The target, an antifungal protein from Fusarium, has the sequence: MHFAAVLTAATALAMGASADANADASPEPHSKPGPYESVISARIWGSRDCGGHGNALNYGELTLRGIDNNECHKFEHKIKSVHQYSHADHCKLVLYHDDRCKHGKHIKDGQCRETLRRFRSYRVECK

The starting design, a 63-residue minibinder, has the sequence: MDIEILESVRKGDKYIYLVRQDGKYGIYLSREPGKITRFRTKSDSKTYRKAEKKFEKVVKELL

Predicted complex (target, then binder):
Amino acid sequence: MHFAAVLTAATALAMGASADANADASPEPHSKPGPYESVISARIWGSRDCGGHGNALNYGELTLRGIDNNECHKFEHKIKSVHQYSHADHCKLVLYHDDRCKHGKHIKDGQCRETLRRFRSYRVECK
Amino acid sequence: MDIEILESVRKGDKYIYLVRQDGKYGIYLSREPGKITRFRTKSDSKTYRKAEKKFEKVVKELL
């Protein structure tokens, strides 16, 4: 109920004005992504060069959402390349050769990042 | 002369490679997939980690 009439239950009681005003008077500098808002879209591959030599080992789309923020996730397959399509503002995808998100490398939209080793974990970081 | 591509980052037709050759590490730029066609000075590092840091700096600067 964001109507003035139901907020007048708040206005009918002197108690609500200060609390309501404090909530309204302290805007956040940035909106964090909603828990189900898509924040990263990428494709992951078990082969190098993100499909540049054919579509072998295309493991599909990696879609991360606000709820994934700052959570370390392990890849289920041996990943050798990742192509990022998009990112939400203030969010970045980080890729790791270890499985504990320790020494990361970020990726930008339009980039294909590939490795002779494997990527073992990933994390989206939204500020 | 065996050149091993350890890592790469590509955007469009620009490639940056981290390579190993003869026990040394180098960073190369290319406009051909998988082919090292541009000369680049070799890394001054004998360790992978130092070369990787330089590689990431070049990727950030050029891509």

The site centres on a target strand running from Gly110 to Thr115, flanked by loops that supply Arg48, Asp49, Lys105, Leu116 and Arg117. The binder lays its first strand alongside, with Leu6, Ser8 and Arg10 pairing through backbone hydrogen bonds to target Leu116, Glu114 and Cys112. Binder Glu7 on that strand, and Glu52 and Glu56 on the helix, meet a basic patch formed by target Lys105, Arg113 and Arg117.

All structures and binding effects here are computed, not measured in a laboratory. Each mutant is made from the incumbent, the best design so far, which at first is the starting design.

## Mutant 1

The binder's strand takes alanine in place of Glu7, tryptophan in place of Ser8 and leucine in place of Lys11. Glu7 forms salt bridges with target Lys105 and Arg117, Ser8 hydrogen-bonds to target Glu114, and Lys11 rests against target Gln111. If these mutations are introduced, the predicted verdict for binding is severe impairment. No reliable bound arrangement emerges, and the incumbent stays. Lost charge pairing and crowding by tryptophan are both plausible causes.

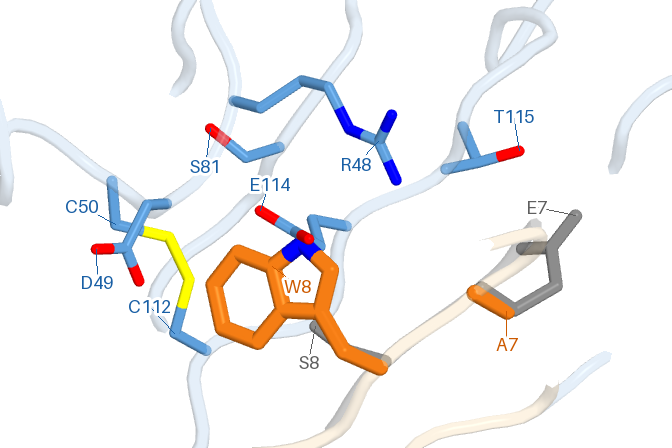
Trp8 and Ala7 overlaid on the earlier pose near target Glu114 and Thr115, with old side chains gray, new ones orange and target residues blue. The close-ups each come from a single predicted structure, whose polar contacts are dashed; only those that persist from model to model count as bonds in the text.

## Mutant 2

Methionine goes in place of Glu4, which lies against target Leu116, and asparagine in place of Gly12, a loop residue grazing target Gly110. Introduce these and what you get is no real shift in predicted binding. Both contacts persist, though binder Glu7 loses its bridge to target Lys105. Position 4 seems not to need a charge. Neither mutation is kept.

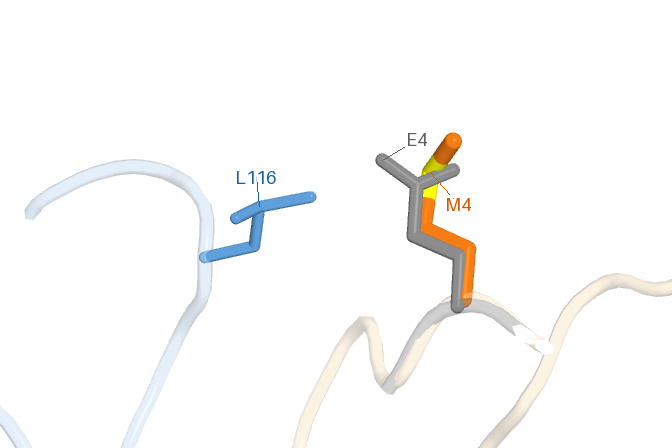
Methionine in place of Glu4, beside target Leu116.

## Mutant 3

The helix takes alanine in place of Glu52, which bridges to target Lys105 and Arg117, and glutamine in place of Glu56, which bridges to target Arg113. Against the target, this pair makes for a far worse predicted binder. The mutant cannot be placed with confidence and is dropped. Both mutations remove negative charge facing the basic patch, suggesting that at least one of these acids is important.

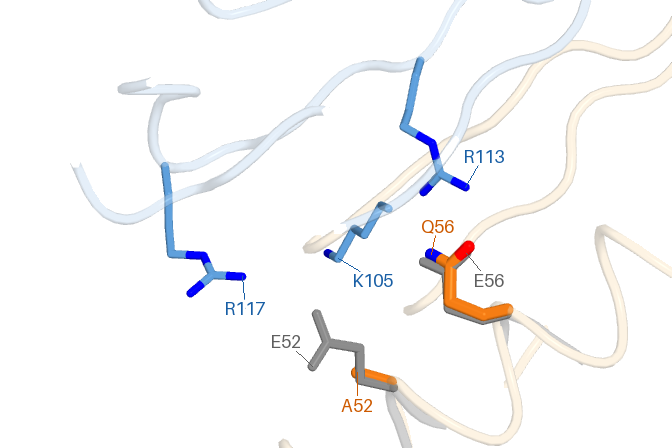
Ala52 and Gln56 overlaid on the earlier pose near target Lys105, Arg113 and Arg117.

## Mutant 4

This mutant has aspartate in place of Glu4, lysine in place of Leu6 and isoleucine in place of Phe55. The first two strand positions contact target Leu116, while Phe55, on the helix, brushes target Arg113. The computed binding verdict, with these in the binder: greatly worsened. The incumbent stays, and no dependable complex is available to explain why. Replacing hydrophobic Leu6 or Phe55 may disturb the binder's own packing.

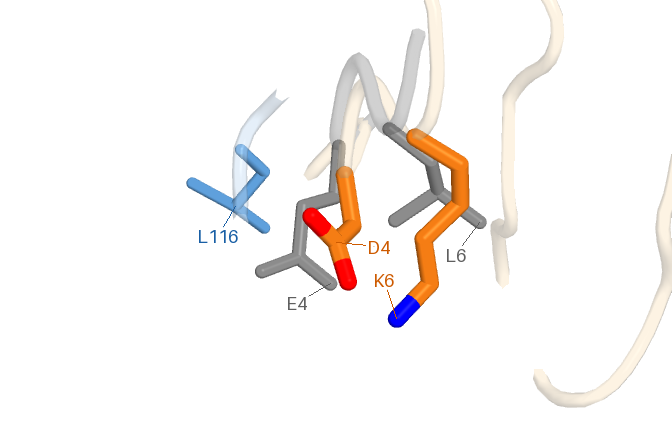
Lys6 and Asp4 overlaid on the earlier pose near target Leu116.

## Mutant 5

Tyrosine stands in place of Arg10 and tryptophan in place of Glu56, residues that form salt bridges with target Asp49 and Arg113 respectively. The predicted effect on binding is strongly negative. The mutant finds no convincing position and is discarded. Two large rings may fit poorly where flexible, charged side chains sat, though their effects cannot be separated.

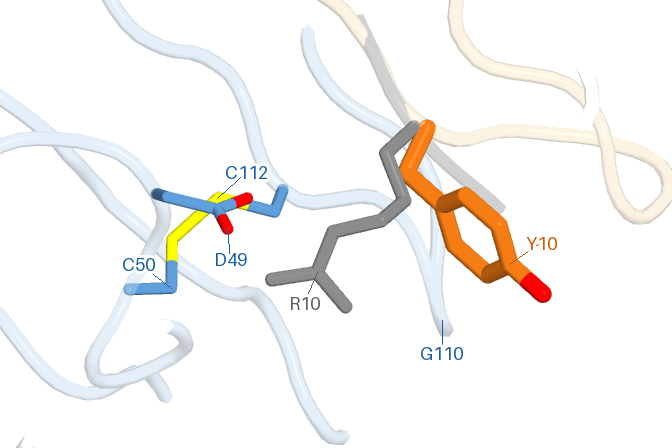
Tyr10 overlaid on the earlier pose near target Asp49 and Cys112.

## Mutant 6

The strand receives leucine in place of Glu7, lysine in place of Arg10 and arginine in place of Lys11. The originals contact the target's basic patch, Asp49 and Gln111 respectively. If these are introduced, the expected verdict for binding is heavy impairment. No trustworthy complex results, and the incumbent stands. Since two exchanges preserve charge, suspicion falls on the loss of Glu7, without proof.

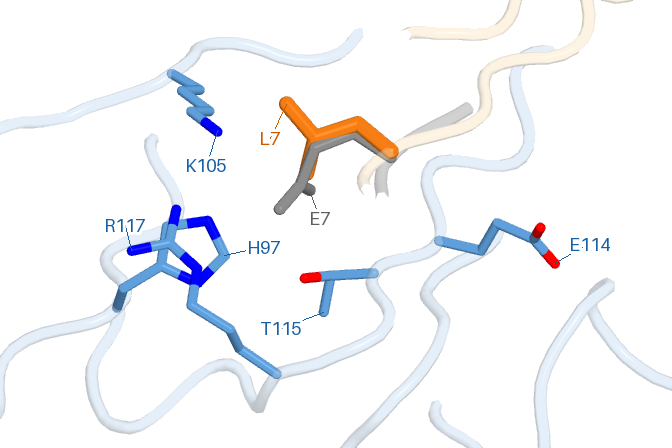
Leu7 overlaid on the earlier pose near target Lys105, Thr115 and Arg117.

## Mutant 7

Here phenylalanine goes in place of Glu4, leucine in place of Arg10 and lysine in place of Arg49. Glu4 touches target Leu116, Arg10 engages target Asp49 and Cys112, and helical Arg49 has no lasting partner. Introduce these and what you get is a decline in predicted binding, so none is kept. Leu10 still pairs with target Cys112 but loses the links to Asp49, and Phe4 makes no stable contact. Either loss could contribute.

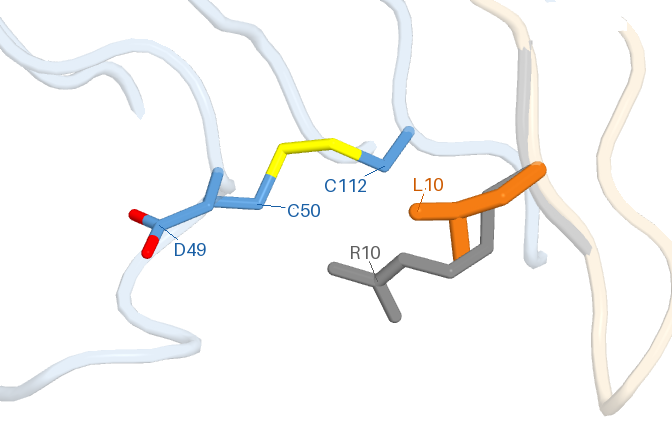
Leucine in place of Arg10, near target Asp49 and Cys112.

## Mutant 8

Tyrosine in place of Arg10 now accompanies leucine in place of Glu52 and aspartate in place of Phe55. Arg10 bridges to target Asp49 and Glu52 to target Lys105 and Arg117, while Phe55 skims target Arg113. Against the target, the trio makes for a much worse binder in the prediction. Its placement is uncertain, and it is set aside. Lost salt bridges, a bulky Tyr10 or a charge at a normally hydrophobic position could each be responsible.

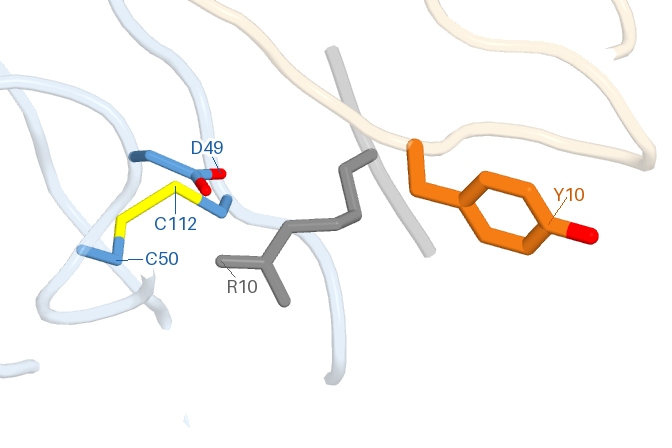
Tyr10 overlaid on the earlier pose near target Asp49, Cys50 and Cys112.

## Mutant 9

The mutations are valine in place of Ile5, alanine in place of Ser8 and aspartate in place of Glu56, whose target partners include Arg48, Glu114 and Arg113 respectively. The predicted binding verdict: about steady, so the incumbent remains. Val5 and Ala8 retain their backbone hydrogen bonds, and Asp56 bridges to target Arg113 and Lys105, the latter no longer bridged by binder Glu7. The hydroxyl of Ser8 appears dispensable.

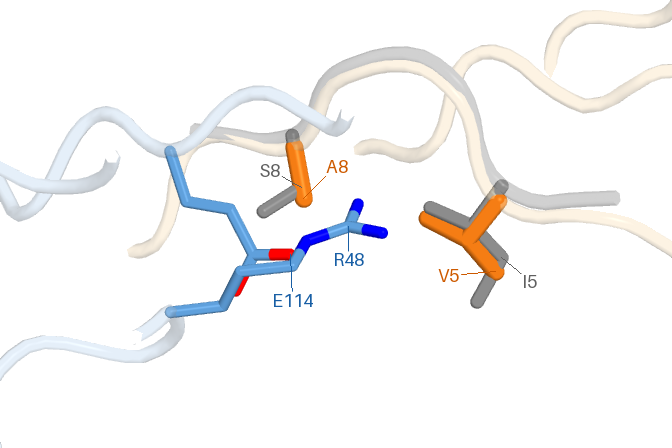
Ala8 and Val5, with target Glu114 and Arg48.

## Mutant 10

Glycine goes in place of Ser8, the partner of target Glu114, and arginine in place of Pro33, a loop residue just reaching target Asp49. The modelled effect on binding is positive, and this mutant becomes the incumbent. Gly8 preserves the backbone pairing. Arg33 forms a salt bridge with target Asp49, hydrogen-bonds to the backbone of target Gly52 and leans on target His53. Its longer reach may explain the gain, but glycine could also contribute.

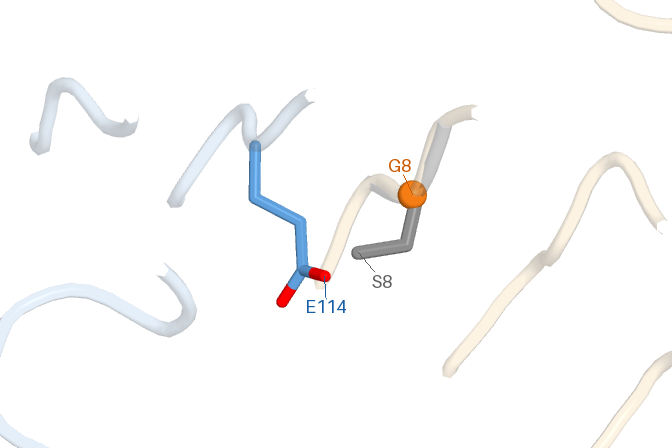
Glycine in place of Ser8, opposite target Glu114.

## Mutant 11

The new incumbent takes alanine in place of Ile5, histidine in place of Glu7 and glutamate in place of Tyr48. The backbone of Ile5 bonds to target Arg48, while Glu7 and helical Tyr48 both engage target Arg117. If these are introduced, the computed verdict for binding is severe impairment, so they are dropped. Ala5 keeps its bond and Glu48 bridges to target Arg117, but His7 forms no salt bridges, and binder Glu52 loses its bridge to target Lys105. An acid at position 48 apparently cannot make up for these losses.

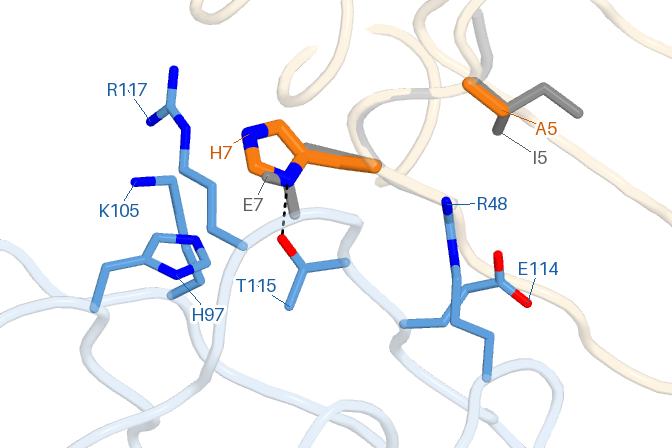
His7 and Ala5, with target Arg48, His97, Thr115 and Arg117.

## Mutant 12

Leucine stands in place of Arg10, alanine in place of Arg33 and phenylalanine in place of Leu63. Both arginines bridge to target Asp49, and terminal Leu63 grazes target Lys108 and Gln111. Introduce these and what you get is little shift in expected binding, leaving the incumbent in place. Leu10 nestles against target Asp49, Cys112 and Glu114, while Ala33 and Phe63 make only glancing contact. Salt bridges to target Asp49 thus look optional, perhaps because leucine's packing compensates.

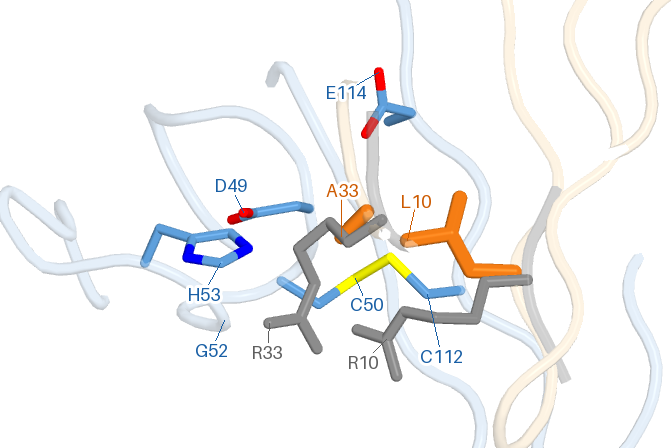
Leu10 and Ala33, with target Asp49, His53, Cys112 and Glu114.

## Mutant 13

This mutant has glutamate in place of Ile5, lysine in place of Arg33 and aspartate in place of Phe55. The originals meet target Arg48, Asp49 and, faintly, Arg113. Against the target, the set makes for a far worse predicted binder. It has no credible docked position and is rejected. Since position 33 tolerates alanine, the likelier trouble is that charges replace two hydrophobic residues that may support the fold.

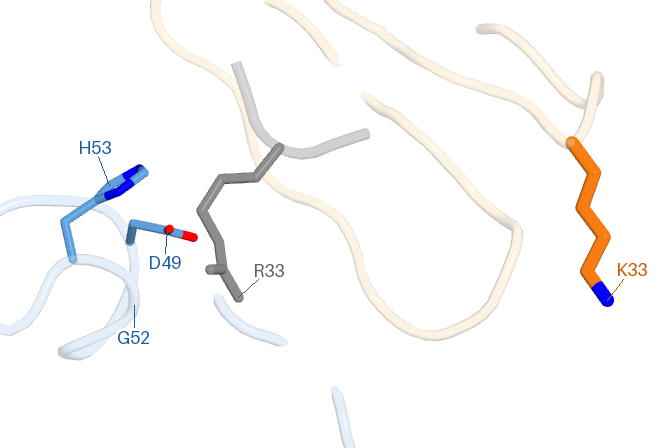
Lys33 overlaid on the earlier pose near target Asp49, Gly52 and His53.

## Mutant 14

Serine goes in place of Arg10, which engages target Asp49 and Cys112, and aspartate in place of both Arg31 and Thr37, loop residues without lasting target contacts. The predicted binding verdict: improved, making this the incumbent. Ser10 keeps only the backbone bond to target Cys112, and neither aspartate gains a stable partner. Binder Glu7 and Arg33 lose their bridges to target Lys105 and Asp49 respectively. The contacts do not explain the gain, though a more negative binder may suit this largely basic site.

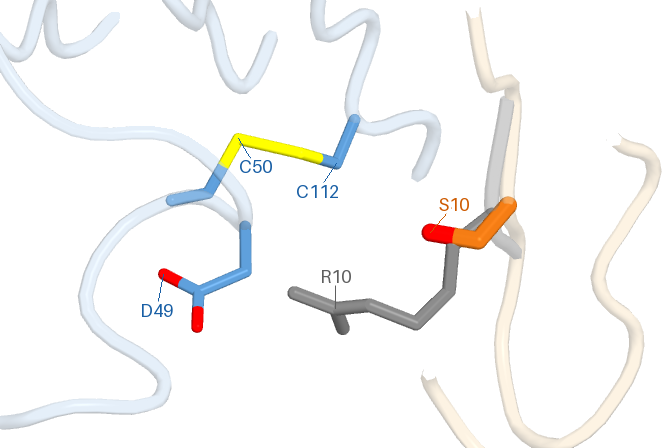
Serine in place of Arg10, near target Asp49 and Cys112.

## Mutant 15

The binder receives isoleucine in place of Leu6, alanine in place of Gly12 and aspartate in place of Glu56. These pair with target Leu116, graze target Gly110 and bridge to target Arg113 respectively. The computed effect on binding is negative, and the incumbent holds. Those contacts all survive, and Asp56 adds a bridge to target Lys105, so the cause is unclear. Asp56 is tolerated in mutant 9, which points tentatively to position 6 or 12.

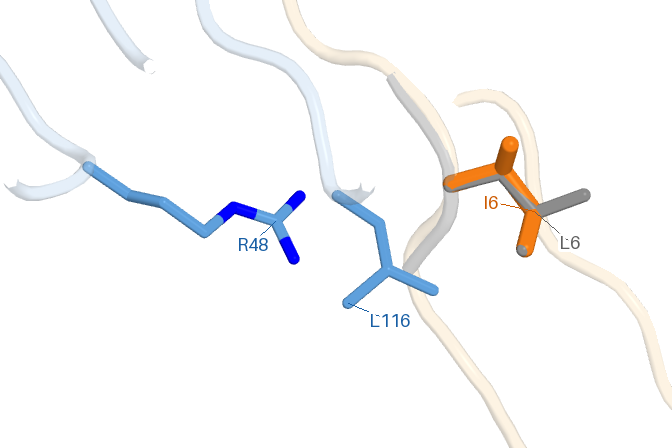
Isoleucine in place of Leu6, near target Arg48 and Leu116.

## Mutant 16

Glycine goes in place of Arg40 in a loop, with glutamate in place of Lys60 and lysine in place of Glu61 on the helix. Only Lys60 reaches the target, lightly, at Lys108. If these are introduced, the predicted verdict for binding is essentially no change, and none is kept. Glu60 gains a salt bridge to target Lys108, but such a peripheral pair may be worth little in competition with water.

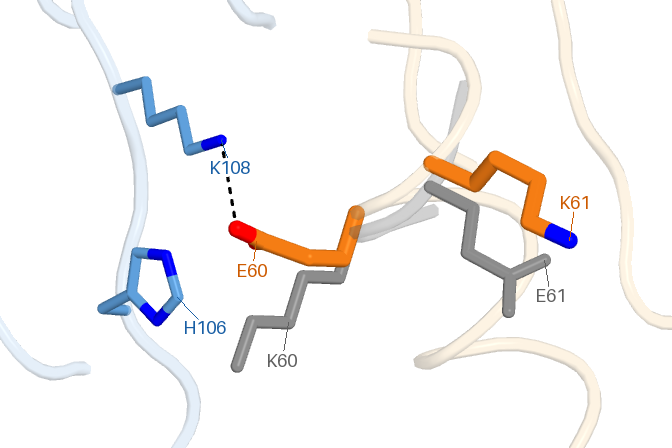
Glu60 and Lys61, with target His106 and Lys108.

## Mutant 17

The strand takes serine in place of Glu7, which holds target Thr115 and Arg117, and tryptophan in place of Ser10, which pairs with target Cys112. Introduce these and what you get is a steep decline in predicted binding. No well-defined complex forms, and the incumbent stays. Removing the acid at position 7 and placing a ring at position 10 both echo earlier setbacks, and either might suffice.

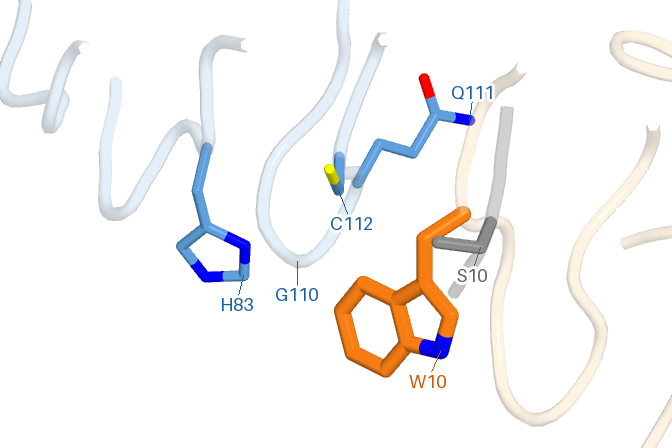
Trp10 overlaid on the earlier pose near target His83, Gln111 and Cys112.

## Mutant 18

Asparagine stands in place of Asp22 and threonine in place of Ser45, both loop residues without persistent target contacts. The expected effect on binding is about neutral, and the incumbent is retained. Neither new residue engages the target, which probably explains why these mild exchanges matter little.

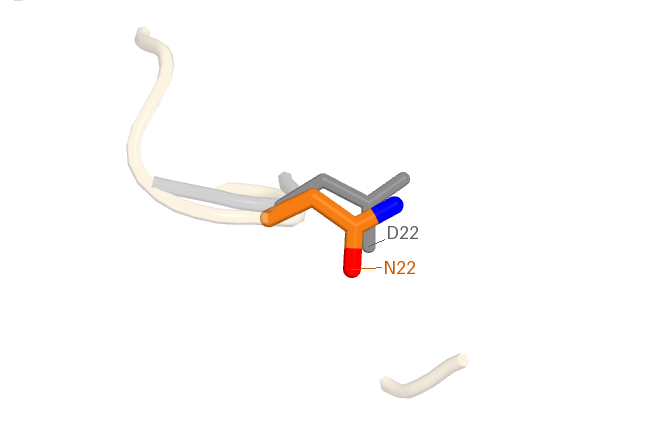
Asparagine in place of Asp22, with no target residue close enough to draw.

## The resulting design

The best design is mutant 14, predicted to bind far better than the start. It carries Gly8 and Arg33 from mutant 10, together with Ser10, Asp31 and Asp37.

Its sequence is: MDIEILEGVSKGDKYIYLVRQDGKYGIYLSDERGKIDRFRTKSDSKTYRKAEKKFEKVVKELL

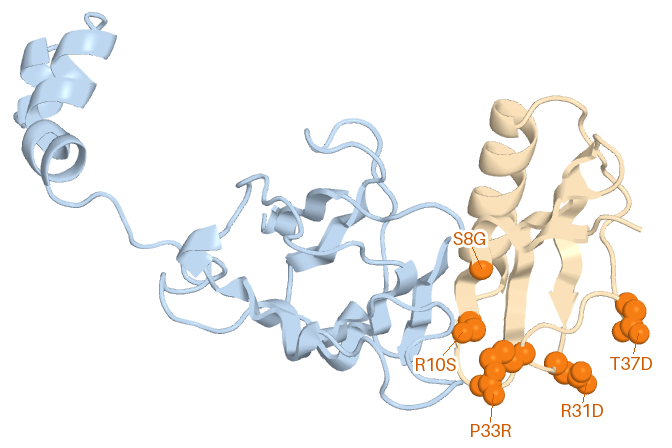
The final complex, with the target pale blue, the binder pale orange and side chains that differ from the start as orange spheres.

The predictions favor a binder strand whose backbone at positions 6, 8 and 10 pairs with target Leu116, Glu114 and Cys112. Leucine at 6 and small residues at 8 and 10 suit this arrangement, with binder Val9 and Lys11 resting against target Gln111. They also favor acids at binder positions 7, 52 and 56, facing target Lys105, Arg113 and Arg117, with binder Tyr48 hydrogen-bonding to the last of these. Binder Arg33 can lie against target Asp49 and Gly52, though a salt bridge there seems unnecessary, and extra negative charge in the same binder loop may help.

The changes to avoid are neutralizing the interface acids, placing aromatic rings at 8 or 10, and putting charges in place of binder Ile5, Leu6 or Phe55. Because every mutant combines mutations, each of these preferences is an inference from grouped changes.